Scientist: The target is an Immunity protein 30 domain-containing protein from Bacillales, possibly just one domain of it: MEEWDYNELREYVCEVFTDSVDDGLNSLQAGGRCLYEFANVIEEGETERSVFYLSLLELQLKNGMISSRVYDVAKNIIDNFAVEQYASELNSEEILDLMELVNLLKNNILKIEACIIGE

The starting design is an antibody Fv, numbered sequentially along each chain: VH: QVQLVESGGGVVQPGRSLRLSCAASGFRLKFYKMHWVRQAPGKGLEWVAVMKVKGGSTDYVDSVKGRFTISRDNSKNTLYLQMNRLRAEDTAVYYCARLPPNLPWLSYVGDFTKKDVWGQGTTVTVSS VL: DIQMTQSPSSLSASVGDRVTITCRASQGISERLGWYQQKPGKAPKRLIYAASNLVSGVPSRFSGSGSGTEFTLTISSVQPEDFVTYYCLQDYKNPATFGGGTKVEIK

The predicted pose of the binder on its target:
């Protein structure tokens, strides 16, 4: 099996997002770049799609501006989150890290919704 | 800058092997679906192989199944095409390519980085 | 595999003509089709993605339309540099497949 590490995916999403912000893009534009760069990841499967969107929602939250498109997809993933959906593809460390991210986002849902920007 | 550079082409006799390399720079190869595409002299484009984002997921055109193997080395950020038992009909220019998917919703995400990345091509000639 | 039938295989036109190239998919591919241009000795260049969206930097005389099984590339007023070969590509299902190509020749 390839060295596919879902935590490495989260790191690379962060790298692309952060580099975009450093280049002068705002959070919505940086999110758009991530959507483009990771389009093949999004299509690969539900696990990849979920990890990508949850990671991007966290990054946009930290940046203070969240696109409604990212929120809508990520919120659905959060609302329907069940560990068994991911057990065949994630190792135990990755599952715990993903659960931690989901819980973080759930605990901040009102702040997230306050940061949604109409485009 | 984003770039792909192929190498390893040459002239070989039928039945021999070659390994093509495609060195990527400016992006992490492992997070993109990657393709090999070939073009025989005077002919159209033919897709040859794909390395999907998730490792171990590959697919091939029927005429090369069992003879060609696509692989990547993430530490070198390099894609490979191992070509065994070469035939005259394998003669072509071989391109590696990063092809963003034809997704309608990508029209909403801005104009940056919406371009294919193709290498310059490397020529494989199989003749006696 | 999804077969892409591209027509015509060649056509002749004069500078300024409207040129239309068609691709038919053997099954529905939604809008998952790109149009490519290839100049002699060069790698292909995508002109249109997702059936109808112009790639940045491509001249506005190029346009694409269609969904499902029928797709069209149009050049509204062909220019001297457009007398090259064009391909469609579907990526709805793996393997991605190209049409057979259309060579646009000067009349």
């Amino acid at each position: 099996m390839e060295e596919w590490d879902y935590n490495e995916l989260r790191e690379y999403v962060c790298e692309v997002f952060t580099d975009s912000v450093d280049d002068g893009l705002n959070s919505l534009q940086a999110g758009g770049r991530c959507l483009y760069e990771f389009a093949n990841v999004i299509e690969e499967g539900e696990t990849e799609r979920s990890v990508f969107y949850l990671s991007l929602l966290e990054l946009q939250l930290k940046n203070g501006m969240i696109s409604s498109r990212v929120y809508d997809v990520a919120k659905n993933i959060i609302d329907n989150f069940a560990v068994e959906q991911y057990a065949s593809e994630l190792n135990s460390e990755e599952i715990l890290d993903l659960m931690e991210l989901v819980n973080l986002l759930k605990n901040n849902i009102l702040k997230i919704e306050a940061c949604i920007i109409g485009e | 800058q984003v770039q792909l550079v192929e190498s390893g082409g040459g002239v070989v006799q039928p039945g021999r092997s070659l390994r093509l390399s495609c060195a990527a720079s400016g992006f992490r190869l492992k997070f993109y679906k990657m393709h090999w595409v070939r073009q025989a002299p005077g002919k159209g484009l033919e897709w040859v192989a794909v390395m999907k984002v998730k490792g171990g997921s590959t697919d091939y055109v029927d005429s090369v199944k069992g003879r060609f193997t696509i692989s990547r080395d993430n530490s070198k950020n390099t894609l490979y095409l191992q070509m065994n038992r070469l035939r005259a009909e394998d003669t072509a220019v071989y391109y590696c390519a990063r092809l963003p998917p034809n997704l309608p919703w990508l029209s909403y995400v801005g104009d940056f980085t919406k371009k294919d990345v193709w290498g310059q091509g490397t020529t494989v000639t199989v003749s006696s | 595999d999804i077969q892409m039938t591209q027509s015509p295989s060649s056509l002749s036109a004069s500078v300024g003509d409207r040129v239309t190239i068609t691709c038919r998919a053997s099954q529905g591919i939604s809008e998952r089709l790109g149009w490519y241009q290839q100049k002699p000795g060069k790698a292909p260049k995508r002109l249109i993605y997702a059936a109808s969206n112009l790639v940045s930097g491509v001249p506005s005389r190029f346009s694409g339309s269609g969904s499902g099984t029928e797709f069209t590339l149009t050049i509204s007023s062909v220019q001297p540099e457009d007398f090259v070969t064009y391909y469609c590509l579907q990526d709805y299902k793996n393997p991605a497949t190209f049409g057979g190509g259309t060579k646009v020749e000067i009349k």

How does it sit?

Colleague: The heavy chain does nearly everything, on a largely helical, acidic surface. In CDR-H1, heavy F31 rests against target W4, E8, L9 and Y12, while heavy R28 and K30 pair with glutamates. CDR-H2 reaches target E44, E48 and E89, and CDR-H3 lies along the helix bearing target Y36. Light R32 adds a salt bridge to target E43. All structures and shifts in binding here are computed, and none has been confirmed by measurement.

Scientist: What does L to T at position 106, in heavy CDR-H3, do?

Colleague: It is predicted to be very damaging. Heavy L106 lies against target Y36 and A39, and with threonine the model finds no reliable binding pose. A shorter, more polar side chain probably covers that nonpolar patch poorly. The starting design remains the current lead.

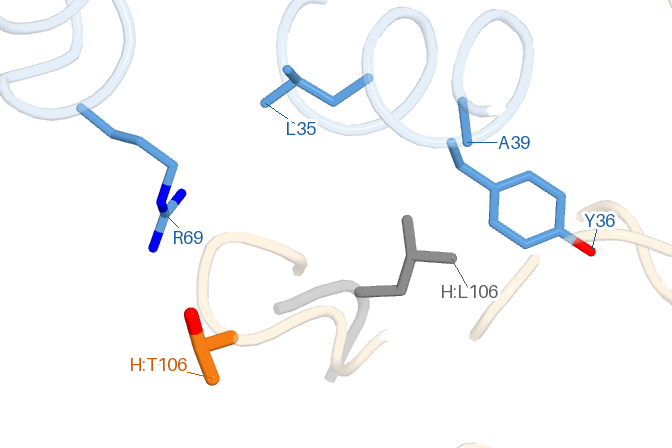
Heavy L to T at position 106, laid onto the earlier pose near target L35, Y36, A39 and R69, with the old side chain gray, the new one orange and the target blue. Only one of the repeated predictions is pictured each time, with dashes for its possible hydrogen bonds; the text follows the consensus of the predictions, so the two can differ.

Scientist: And P to A at heavy position 104, with A to W at light position 96?

Colleague: That mutant is a poorer predicted binder. Neither position holds a steady contact with the target before or after, and heavy K33 even gains a salt bridge to target E43, so the contacts don't explain it. Losing proline could loosen CDR-H3, or tryptophan could crowd it from light CDR-L3.

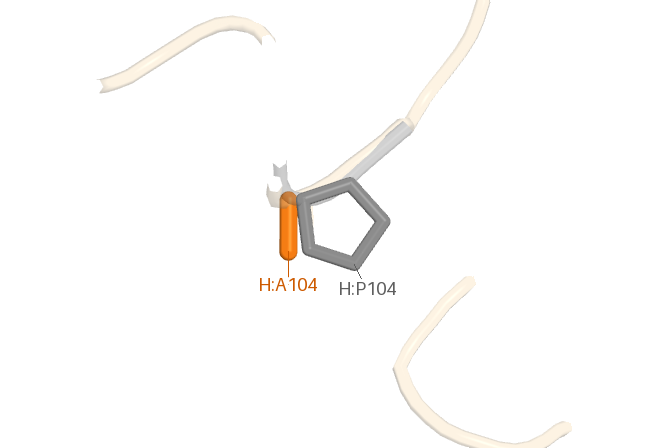
Heavy P to A at position 104, with no target residue close enough to draw.

Scientist: How about K to T at heavy position 30?

Colleague: The modelled interaction gets much weaker. The lysine forms a salt bridge with target E8 and a hydrogen bond to the backbone of E3. Threonine bonds to target E3 and W4 but has no charge for E8, and heavy R28 also loses its salt bridges to target E8 and E15. Heavy K54 picks up target E2, which apparently cannot make up for the disrupted charge pairing in CDR-H1.

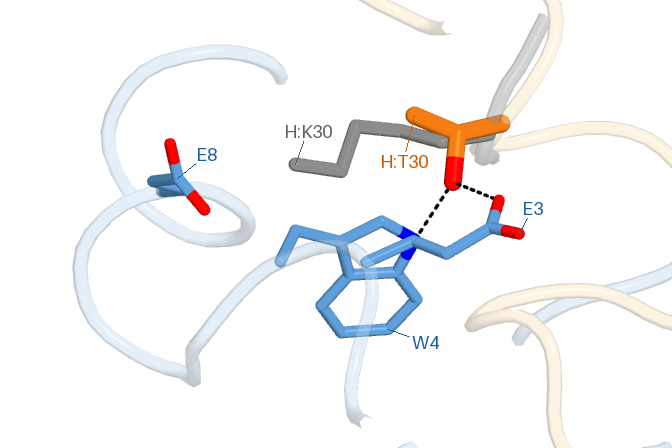
Heavy K to T at position 30, with target E3, W4 and E8.

Scientist: Suppose heavy CDR-H3 takes T to L at position 113 and K to R at position 115.

Colleague: The result is a far poorer predicted binder, with no dependable pose. In the current lead, heavy T113 leans on target Y36 and heavy K115 only grazes it. Both replacements are bulkier and might unsettle the loop there, but I can't separate their effects.

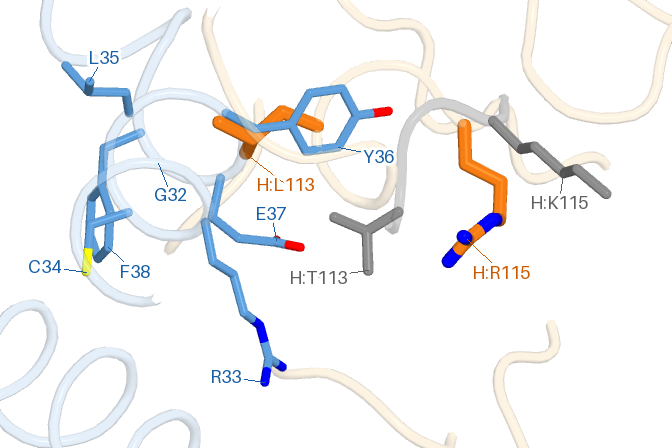
Heavy T to L at position 113 and K to R at position 115, laid onto the earlier pose beside target residues G32 through F38.

Scientist: What happens with F to P at heavy position 31?

Colleague: Predicted binding weakens sharply, and no convincing pose emerges. The phenylalanine ring nestles among target W4, E8, L9 and Y12. Proline cannot fill that space and also constrains the backbone, either of which could dislodge CDR-H1.

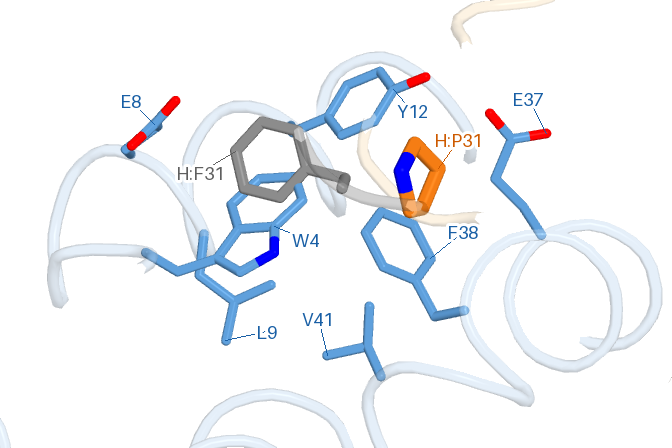
Heavy F to P at position 31, with surrounding target residues including W4, E8, L9 and Y12.

Scientist: And V to T at heavy position 109?

Colleague: That is predicted to be tolerated, with no clear gain. Threonine has nearly valine's shape and keeps its contacts with target G32 and L35, so shape may matter more than polarity at this CDR-H3 position. The current lead keeps valine.

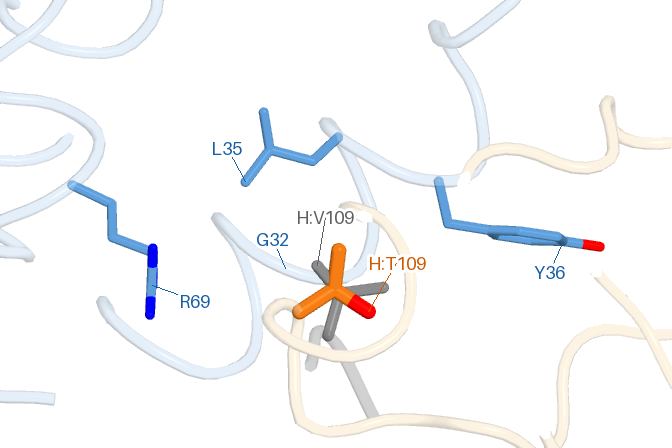
Heavy V to T at position 109, with target G32, L35, Y36 and R69.

Scientist: In heavy CDR-H2, what about G to S at position 55?

Colleague: The modelled interaction stays about the same. Glycine just brushes target E2, and serine makes no lasting contact. Heavy W105 gains contact with target A39, while heavy K30 and K114 each lose a hydrogen bond. The change isn't carried forward.

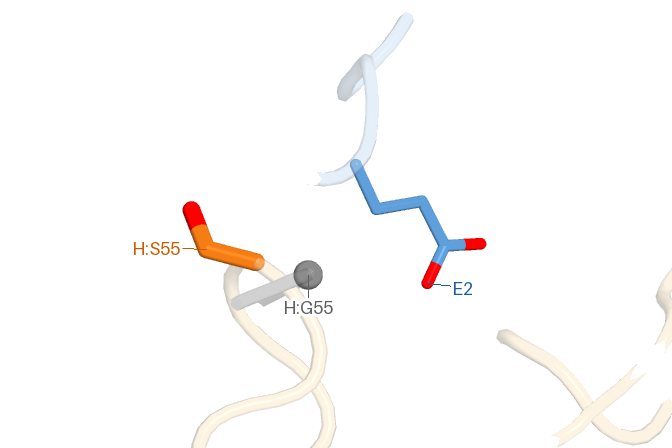
Heavy G to S at position 55, near target E2.

Scientist: Take L to W at position 106 with T to L at position 113, both heavy.

Colleague: The pair is predicted to be severely damaging, leaving no trustworthy pose. Both original residues touch target Y36, and enlarging them may overcrowd it. Leucine at heavy 113 has now appeared in two mutants that lose the pose, but never alone, so the blame stays uncertain.

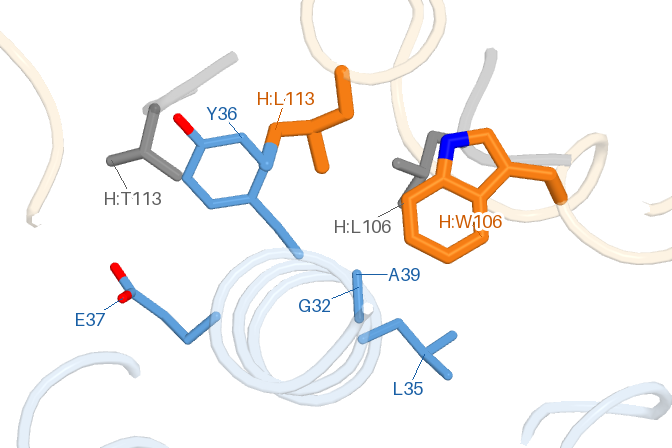
Heavy L to W at position 106 and T to L at position 113, with target G32, L35, Y36, E37 and A39.

Scientist: What comes of Y to F at position 32 and L to Q at position 99 in the heavy chain?

Colleague: The modelled interaction gets weaker. Heavy Y32 touches target Y12 and E37 and hydrogen-bonds to E37. Phenylalanine still touches E37, but has no hydroxyl for the bond and loses Y12. Heavy 99 only skims target N40 either way, though the neighboring prolines shift their contacts. The missing hydroxyl is a plausible cause, but the glutamine could contribute.

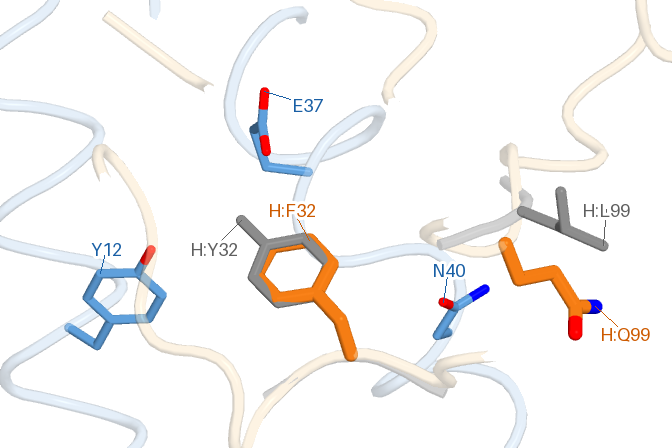
Heavy Y to F at position 32 and L to Q at position 99, with target Y12, E37 and N40.

Scientist: And heavy R to F at position 28, together with V to I at position 53?

Colleague: This is a much poorer predicted binder, whose placement is unresolved. Heavy R28 forms salt bridges with target E8 and E15, which phenylalanine cannot do. Heavy V53 fits against target W4, N40, V41 and E44, and isoleucine adds only one carbon. I suspect the lost charge, though this mutant doesn't isolate it.

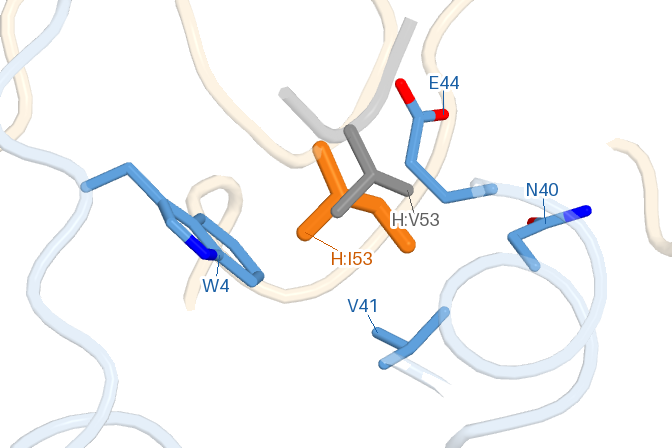
Heavy V to I at position 53, laid onto the earlier pose with target W4, N40, V41 and E44.

Scientist: How does S to D at heavy position 57 fare?

Colleague: It is predicted to be advantageous, and this mutant becomes the current lead. The contacts don't say why. Serine in this CDR-H2 position scarcely meets target E44, and aspartate puts a like charge near it, which would ordinarily repel. Heavy K114 also loses its backbone hydrogen bond to target Y36. An effect on the loop's own shape is possible, but that is a guess.

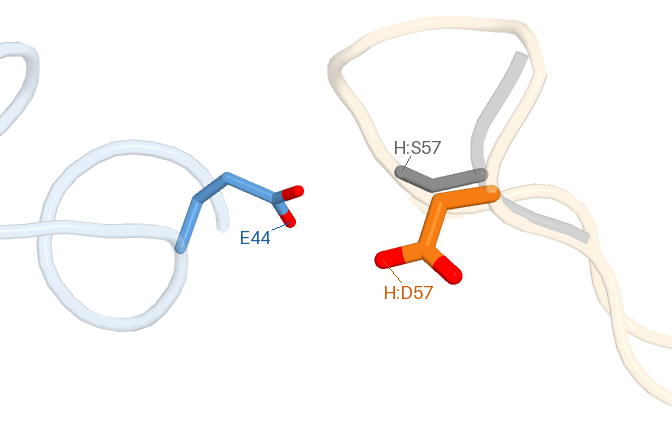
Heavy S to D at position 57, beside target E44.

Scientist: On that background, what does L to A at heavy position 106 do?

Colleague: It makes a poorer predicted binder. Alanine gives up leucine's hold on target Y36 and A39. Its neighbors let go too: heavy W105 loses target I42, heavy V109 loses L35, and heavy F112 loses G32. Leucine seems to help seat this whole stretch, and neither smaller replacement does its job.

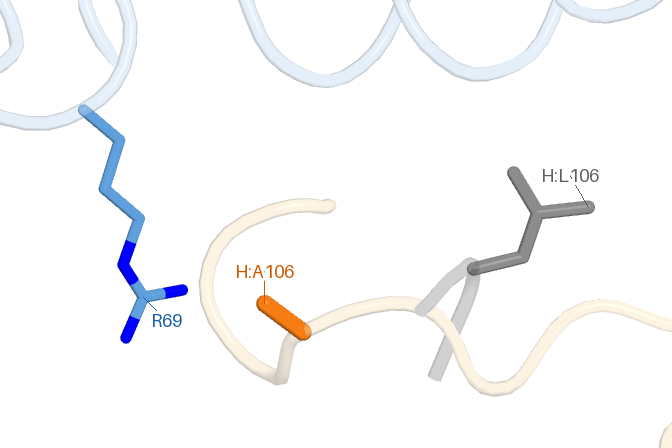
Heavy L to A at position 106, with the old binder laid onto the new pose and target R69 drawn.

Scientist: What about K to S at position 52 with T to D at position 113, both heavy?

Colleague: The modelled interaction gets stronger, so both join D57 in the current lead. Heavy 52 is only marginally in contact with target E44 before and after. Heavy 113 trades a backbone hydrogen bond to target Y36 for a glancing touch, while heavy L103 settles against target E43. That hardly explains the gain, and neither change can be credited alone.

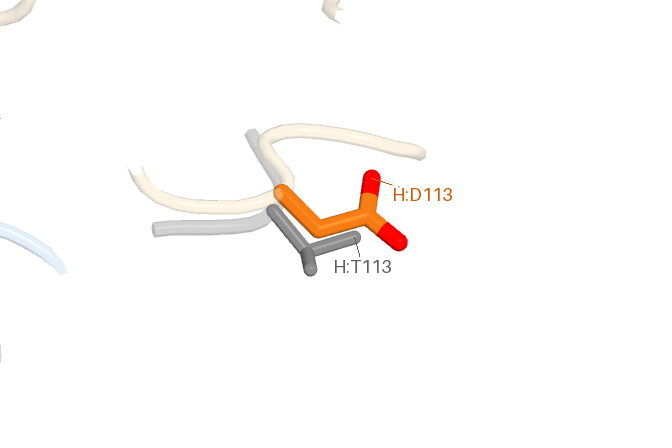
Heavy T to D at position 113, with no target residue near enough to show.

Scientist: Then heavy V to I at position 53, plus D to E at position 113?

Colleague: Together they are predicted to be tolerated, without improving on the current lead. Isoleucine keeps valine's contacts with target W4, N40 and V41, and glutamate, like aspartate, only grazes target Y36. This points further toward heavy 28 as the cause of the earlier loss, although the background now differs.

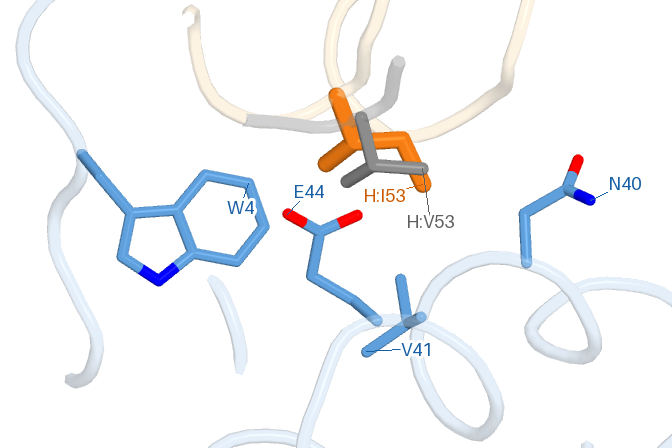
Heavy V to I at position 53, among target W4, N40, V41 and E44.

Scientist: And G to K at heavy position 56?

Colleague: Predicted binding is essentially unchanged, so glycine stays. Neither residue engages the target steadily. A positive charge seems to offer little without a partner, even against so acidic a protein.

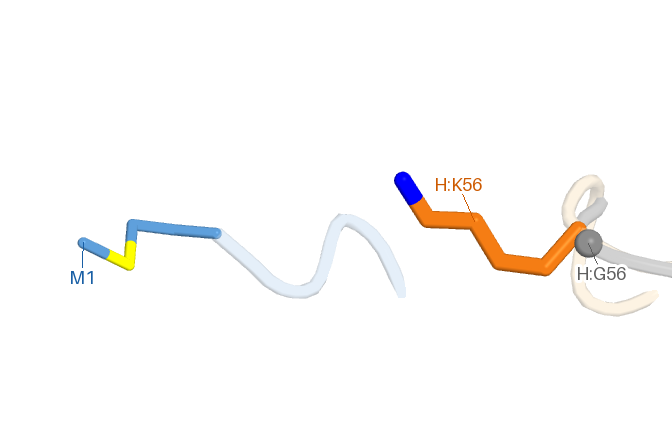
Heavy G to K at position 56, near target M1.

Scientist: How about V to I at position 53 with L to V at position 103, again heavy?

Colleague: The modelled interaction holds level. Isoleucine again preserves contact with target W4, N40 and V41. The shorter valine at heavy 103 mostly withdraws from target E43, but heavy P101 now touches that residue, perhaps compensating. Neither change is kept.

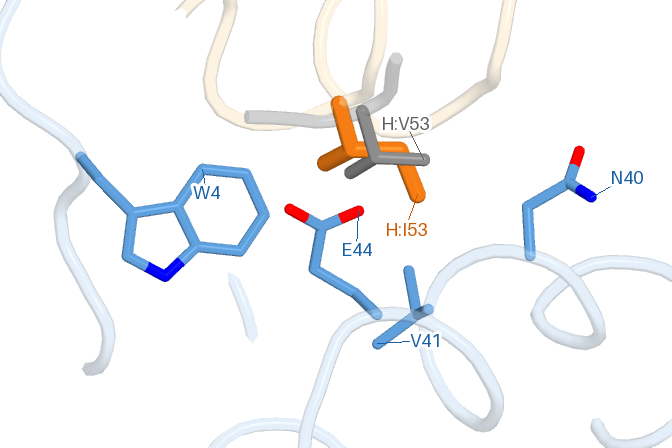
Heavy V to I at position 53, shown with target W4, N40, V41 and E44.

Scientist: What does F to N at heavy position 31 do?

Colleague: It is predicted to be highly damaging. Asparagine still touches target W4 and Y12 and adds a hydrogen bond to the backbone of E37, but loses E8, L9 and V41. Heavy R28 also loses its salt bridge to target E8. Taken with the proline mutant, this suggests the pocket needs a large nonpolar side chain.

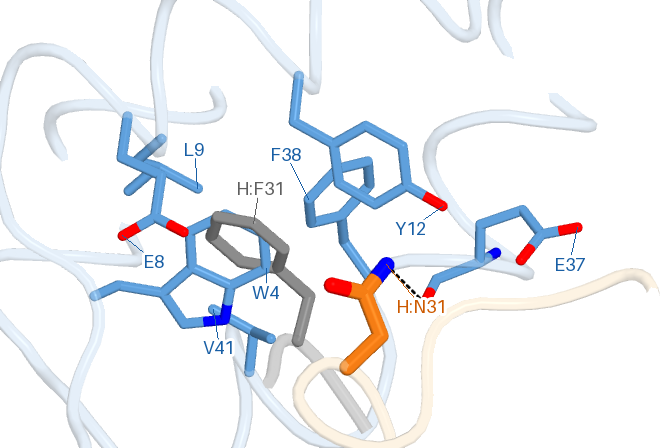
Heavy F to N at position 31, with target W4, E8, L9, Y12, E37, F38 and V41.

Scientist: Which design comes out best overall?

Colleague: The one with three heavy changes: K to S at position 52, S to D at position 57 and T to D at position 113. It is a far better predicted binder than the start, with a well-defined modelled interface.

Its sequence is: VH: QVQLVESGGGVVQPGRSLRLSCAASGFRLKFYKMHWVRQAPGKGLEWVAVMSVKGGDTDYVDSVKGRFTISRDNSKNTLYLQMNRLRAEDTAVYYCARLPPNLPWLSYVGDFDKKDVWGQGTTVTVSS VL: DIQMTQSPSSLSASVGDRVTITCRASQGISERLGWYQQKPGKAPKRLIYAASNLVSGVPSRFSGSGSGTEFTLTISSVQPEDFVTYYCLQDYKNPATFGGGTKVEIK

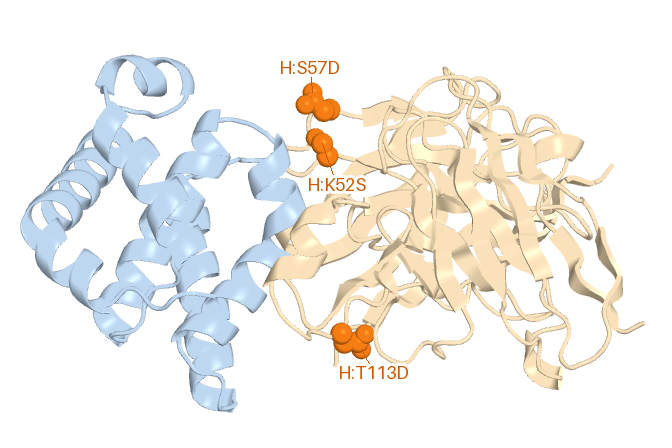
The whole final complex, with the target pale blue, the binder pale orange and side chains that differ from the start as orange spheres.

Scientist: So what does this target want from a binder?

Colleague: The predictions favor an aromatic ring at heavy 31, filling the pocket of target W4, L9, Y12 and V41, and leucine at heavy 106 against target Y36. They favor lysine at heavy 30 for target E8 and, on evidence from paired changes, arginine at heavy 28 for E8 and E15 and tyrosine at heavy 32 for E37. Heavy K54, R98 and W105 and light R32 also carry contacts, but are never varied.

Similar shapes are tolerated at heavy 53 and 109. The predicted gains come at the edges, from aspartate at heavy 57 and from serine at 52 combined with aspartate at 113, for reasons the contacts leave open. Avoid shrinking heavy 31 or 106 or removing the paired positive charges of CDR-H1, and be wary of leucine at heavy 113.